# Swaps in a minibinder against a bacterial MoaD/ThiS family protein

The target was a bacterial MoaD/ThiS family protein.

Target sequence: MKCTIVVELKLFMFLKKHLPKTAAEGKVQLEFEKGATVKDLLSRMGIPVEDDNIIVINGIAYKQNDTTNALELNDGDTIAIFPPIAGGSRLLPDLRR

Starting binder: DLDSMSEEQVEKMRSVLKKLKEKLGMNEESLEILEEELIKAARRSPEVFDEYYEDLLEYANDQ

Folding the sequences together gives this model.
């Protein structure tokens, strides 16, 4: 039985700074243990779990929150993370107001 | 809303959302979330819109 999963992650805009230098086209493949979650992915990449990014998993978009962060990853998942555009209803990820 | 966007931006947005729907099977609710972000990006600047659009286009084309 396979104990690890492999997912493909694409990061957008300024989030690309979290990618290794060898990543092509903003993408990286990541290996996790079976049962790993979106929270584990965010932690691996150094993306704060309290941010409110948009996370797309296999074509379904979620707003990043405690519920989304708890979603389990599956082998072959494709995940894309987009930052929200500043100036919406969100107040302060970083006090640049 | 769409009135704050140029016709070129509206065409780009419609094109990439169509690609996401057709190539990735993205559902209507998910497309609406990304549409809202593109509209916000256009309100910020043409440069922010173009950067978000190009990243979405790359995402759609990776399938």
């Amino acid at each position: 039985m396979k104990c690890t999963i492999v997912v493909e992650l694409k990061l957008f805009m300024f989030l690309k700074k979290h990618l290794p230098k060898t990543a092509a086209e903003g993408k990286v493949q990541l290996e996790f243990e079976k049962g790993a979650t979106v929270k584990d992915l965010l932690s691996r990449m150094g993306i704060p779990v309290e941010d409110d990014n948009i996370i797309v998993i296999n074509g379904i978009a979620y707003k990043q929150n405690d519920t989304t962060n708890a979603l389990e990853l599956n082998d072959g998942d494709t995940i894309a993370i987009f930052p929200p555009i500043a100036g919406g209803s969100r107040l302060l990820p970083d006090l640049r107001r | 809303d769409l009135d704050s966007m140029s016709e070129e931006q509206v065409e780009k947005m419609r094109s990439v959302l169509k690609k996401l729907k057709e190539k990735l099977g993205m559902n209507e609710e998910s497309l609406e979330i990304l549409e809202e972000e593109l509209i916000k990006a256009a309100r910020r600047s043409p440069e922010v819109f173009d950067e978000y659009y190009e990243d979405l286009l790359e995402y759609a084309n990776d399938q």

All structures and outcomes here were predicted by computation and judged at the modelled interface; none was measured.

## Step 1: M26L and V48F

Binder loop residue M26 rested against target G59, and V48 in helix 3 grazed target I85. With both swaps, the modelled interaction was about as strong as before, so neither was kept. L26 still met G59, and F48 reached target M13 and I85. Losses elsewhere, including the salt bridge from binder E58 to target K10, may have cancelled the added packing.

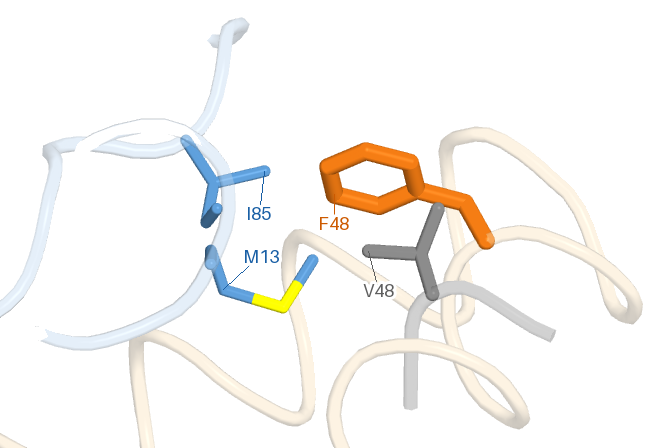
V48F beside target M13 and I85, with the old side chain gray, the new one orange and target residues blue. Throughout, dashed lines are the polar contacts of just the one model drawn; some don't hold up in repeat predictions, and the text doesn't count them.

## Step 2: L34Y

L34, in binder helix 2, only brushed target I54. The tyrosine variant was expected to be a much weaker binder and was dropped. Its ring lay against target V56, A61 and F82, while binder Y52 lost its hydrogen bond to the target P83 backbone. Placing a polar hydroxyl in this hydrophobic patch may have been costly.

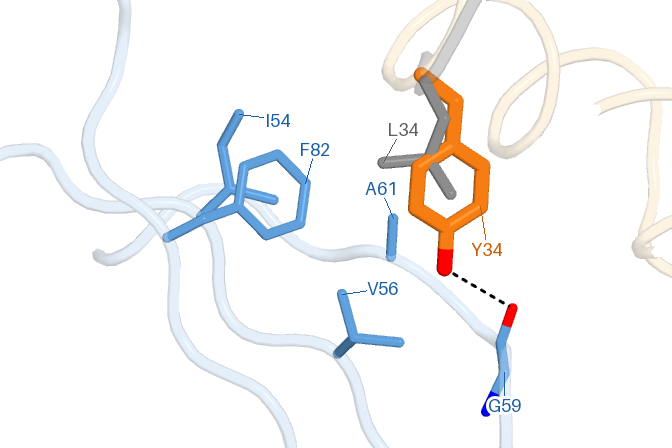
L34Y among target I54, V56, A61 and F82.

## Step 3: S30M

Binder S30, in helix 2, sat against target A61 and hydrogen-bonded to its backbone. Methionine was inferior by the score, so serine stayed. M30 touched target I54, A61 and Y62, but the extra packing apparently could not replace the hydroxyl's hydrogen bond.

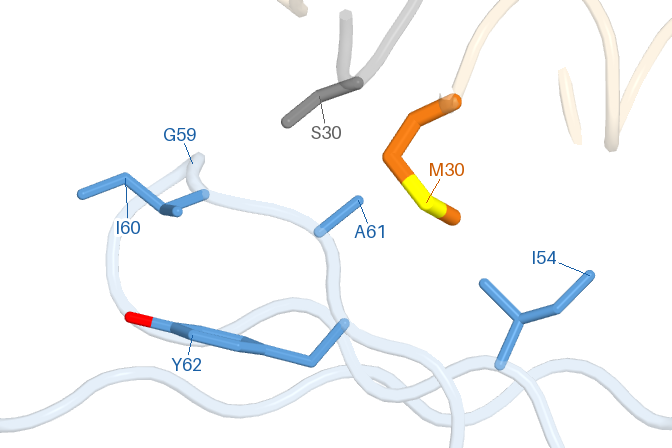
S30M near target I54, A61 and Y62.

## Step 4: K40A and D62L

K40 in binder helix 2 leaned on target I85. Binder loop residue D62 formed a salt bridge with target K27, close to the like-charged target E25. The modelled interaction got weaker, and both swaps were discarded. A40 touched target I85 and A86, and L62 met target K10. The lost salt bridge was a plausible cause, though neither swap was tested alone.

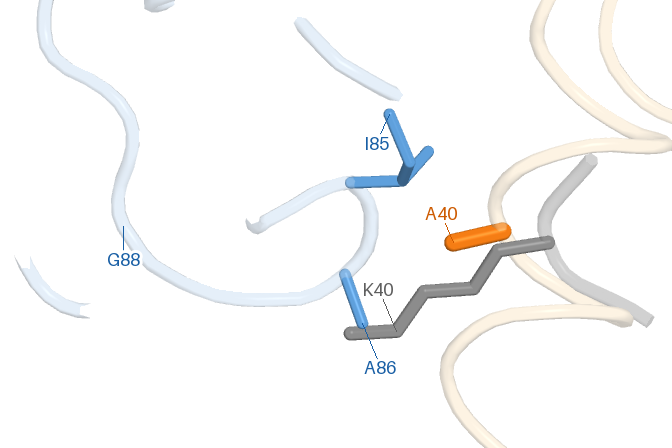
K40A beside target I85, A86 and G88.

## Step 5: A41H and D55W

Binder A41, in helix 2, contacted target I85. D55, in helix 3, lay against target F12 and hydrogen-bonded to the target M13 backbone. By the score the pair was far inferior, and it was set aside. H41 met target P84 and I85, and W55 met target M13 and F14. The binder shifted, losing the backbone hydrogen bonds made by its D55 and E37, which suggested that one or both replacements were too bulky.

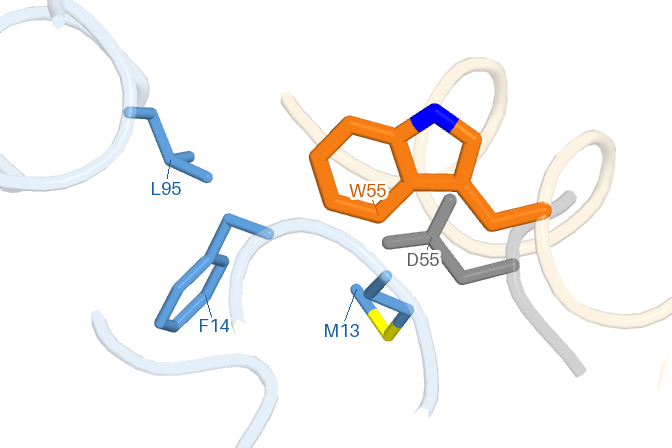
D55W near target M13, F14 and L95, with the old binder overlaid on the new pose.

## Step 6: K18A

K18, in binder helix 1, had no lasting contact with the target. The alanine variant was expected to be a stronger binder and became the current lead. A18 also stayed clear of the target, although binder R44 now rested on target I85. Alanine's preference for helices might have helped, but no direct contact explained the gain.

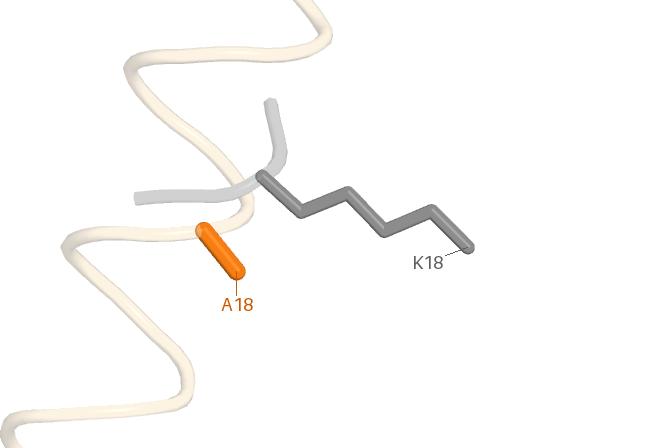
K18A, with no target residue close enough to draw.

## Step 7: L34F

In the current lead, helix 2 residue L34 still made only glancing contact with target I54. Phenylalanine made the modelled interaction stronger and was carried forward with K18A. F34 nestled against target I54, V56 and F82, and binder K40 gained a hydrogen bond to the target I85 backbone. The patch seemed to welcome a nonpolar ring, pointing to the hydroxyl as tyrosine's likely problem in step 2.

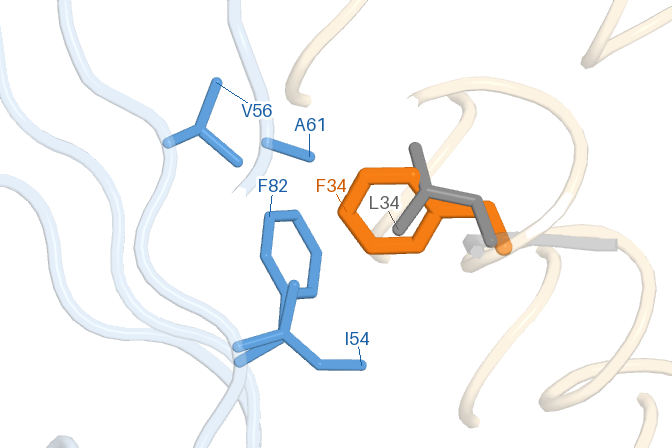
L34F among target I54, V56, A61 and F82.

## Step 8: Y59H

Binder Y59, in helix 3, spanned target F12, V56, A80 and F82. Histidine was expected to give a weaker binder than the current lead and was rejected. H59 retained F12 and F82 but lost V56 and A80. Its smaller, more polar ring probably covered this hydrophobic surface less well.

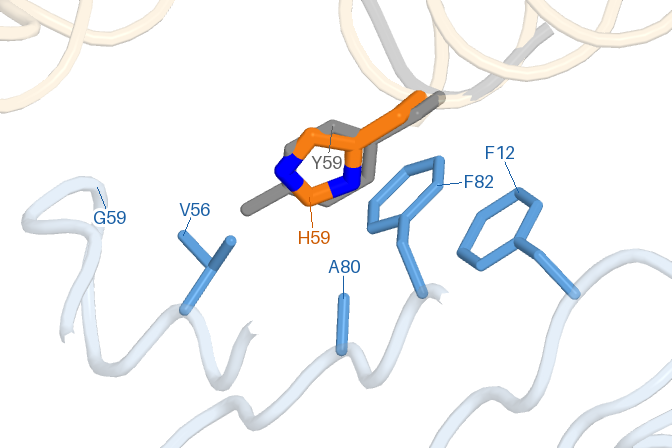
Y59H near target F12, V56, A80 and F82.

## Step 9: L2T

L2 lay in a binder loop, with no regular partner on the target. The swap made little difference by the score and was not kept. T2 was likewise unengaged, which probably explained the tolerance.

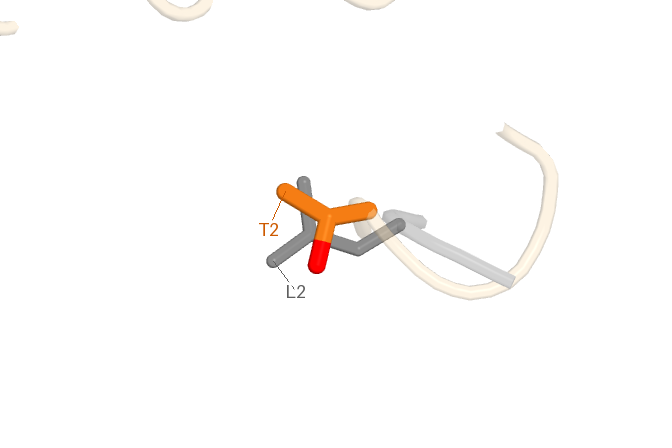
L2T, with no target residue near enough to show.

## Step 10: E51A and L56V

In binder helix 3, E51 touched target M13 and L56 touched target F82. Together the swaps weakened the modelled interaction, so the current lead stood. A51 lost steady contact, V56 scarcely reached F82, and binder D62 lost its salt bridge to target K27. The shorter side chains probably loosened the packing, though their separate effects were unresolved.

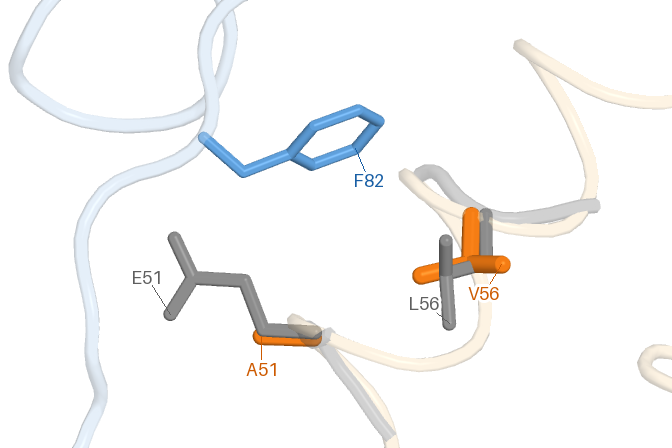
E51A and L56V with target F82, the old binder overlaid on the new pose.

## Step 11: S15G

S15, in binder helix 1, made no persistent target contact. Predicted binding hardly changed, and serine was retained. G15 also lay outside the interface, and any cost of flexible glycine in a helix did not show.

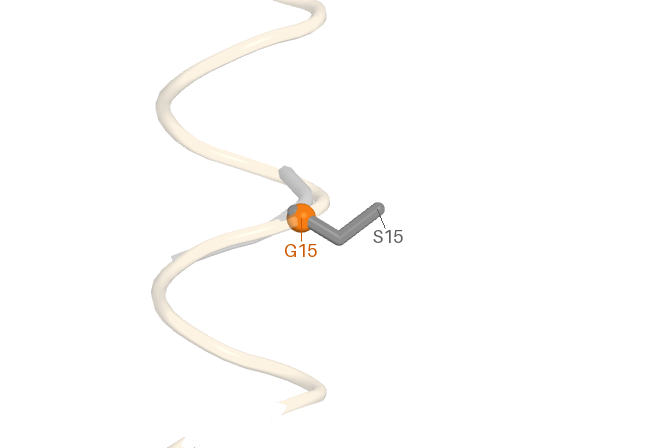
S15G, with no target residue within drawing range.

## Step 12: L24K and E58D

Binder L24, in helix 1, skimmed target G59. E58, in helix 3, lay along target K10 and formed a salt bridge with it. This pair was superior by the score, and both swaps entered the current lead. K24 still only skimmed G59, while D58 kept the salt bridge without the packing. These contacts did not explain the gain, and neither swap could be credited alone.

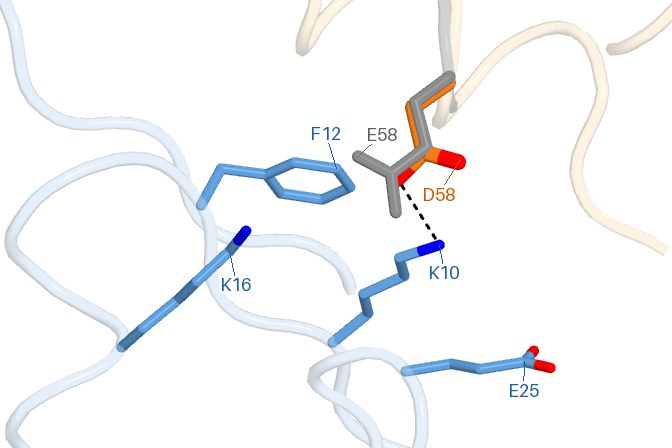
E58D near target K10, F12, K16 and E25.

## Step 13: S30V

Binder S30 still touched target A61 from helix 2 and hydrogen-bonded to its backbone. With valine, the modelled interaction got much weaker, and the swap was dropped. V30 touched A61 without the hydrogen bond, the binder shifted, and its Y59 lost contact with target V56. As with methionine, the missing hydroxyl was a likely cause, perhaps compounded by valine's branched shape.

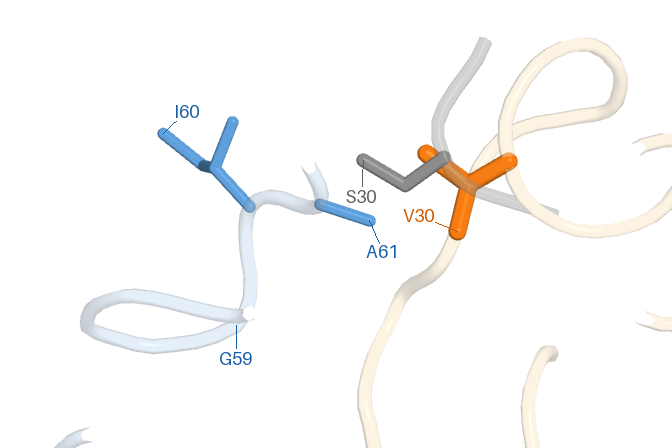
S30V beside target G59, I60 and A61.

## Step 14: R44F

R44, in binder helix 2, by now only grazed target I85 and A86. The variant was expected to bind about as well as the current lead and was not adopted. F44 found no steady partner, suggesting that this edge position offered a ring little to rest on.

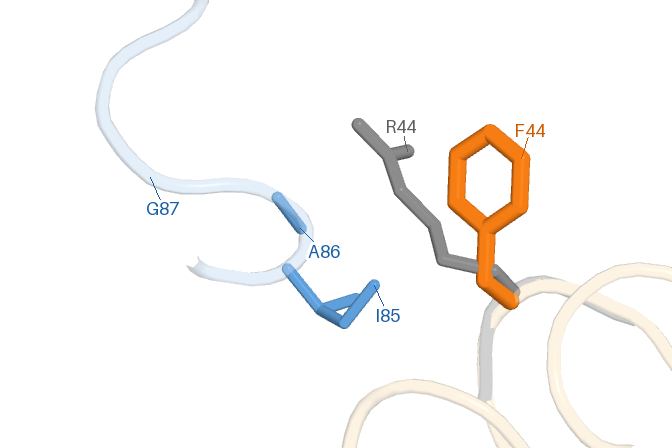
R44F near target I85, A86 and G87.

## Step 15: R43I

Binder R43, also in helix 2, lightly touched target G88. Isoleucine came out about level by the score, so arginine remained. I43 had no lasting target contact, and the original one had probably contributed little.

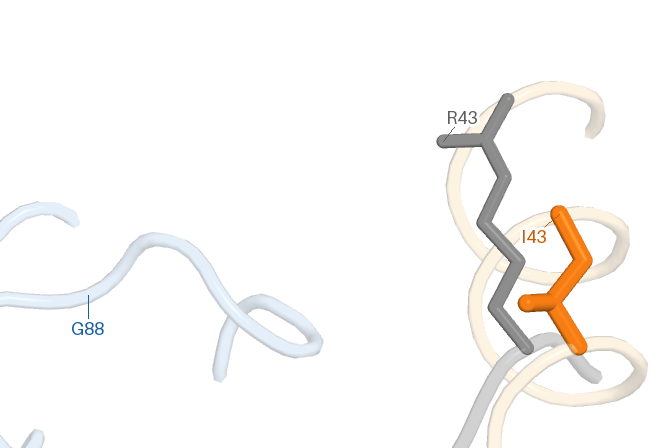
R43I near target G88.

## Step 16: E51K

Binder E51 rested on target M13 from helix 3. Reversing its charge left the modelled interaction much the same, and the current lead was unchanged. K51 only brushed M13. This tolerance hinted that L56V mattered more in step 10, although alanine and lysine need not behave alike.

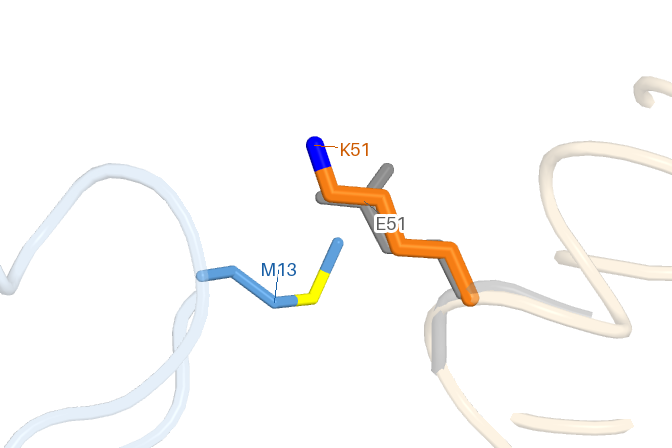
E51K beside target M13.

## The design with K18A, L24K, L34F and E58D

The best design emerged from step 12 and carried K18A, L24K, L34F and E58D. It was expected to be a far stronger binder than the start, and its interface was predicted with confidence.

Final binder: DLDSMSEEQVEKMRSVLAKLKEKKGMNEESLEIFEEELIKAARRSPEVFDEYYEDLLDYANDQ

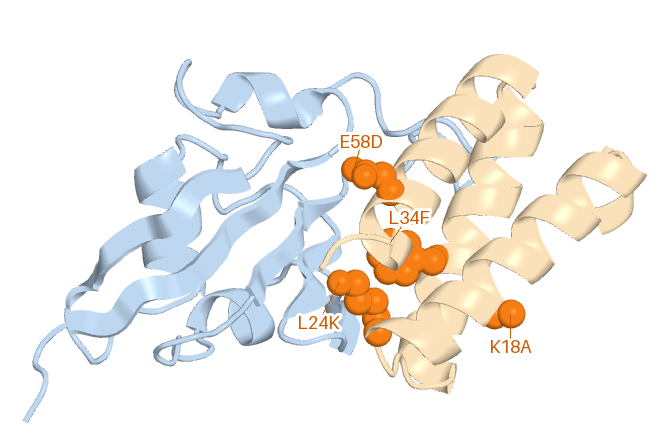
The final complex, with the target pale blue, the binder pale orange and side chains that differ from the start as orange spheres.

## What the predictions favored

The predictions favored broad hydrophobic coverage from binder helices 2 and 3. Binder I33 and F34 covered target I54, with the nonpolar F34 ring extending to V56 and F82. Binder Y52, L56 and Y59 also gathered around target F82, and the two large rings reached target M13 and F12, respectively. The small binder A41 sat against target I85.

Polar side chains anchored this packing to the target backbone: binder S30 to A61, E37 and K40 to I85, Y52 to P83, and D55 to M13. The acidic binder residues D58 and D62 paired with target K10, and D62 also with target K27.

In the binder, the predictions argued against hydrophobic replacements for S30, tyrosine at 34 and histidine at 59. They also disfavored enlarging 41 and 55, shortening 51 and 56, and combining K40A with D62L, each tested only as a pair. Extra contacts alone did not ensure stronger predicted binding, and added packing fared best when the hydrogen bonds to the target backbone survived.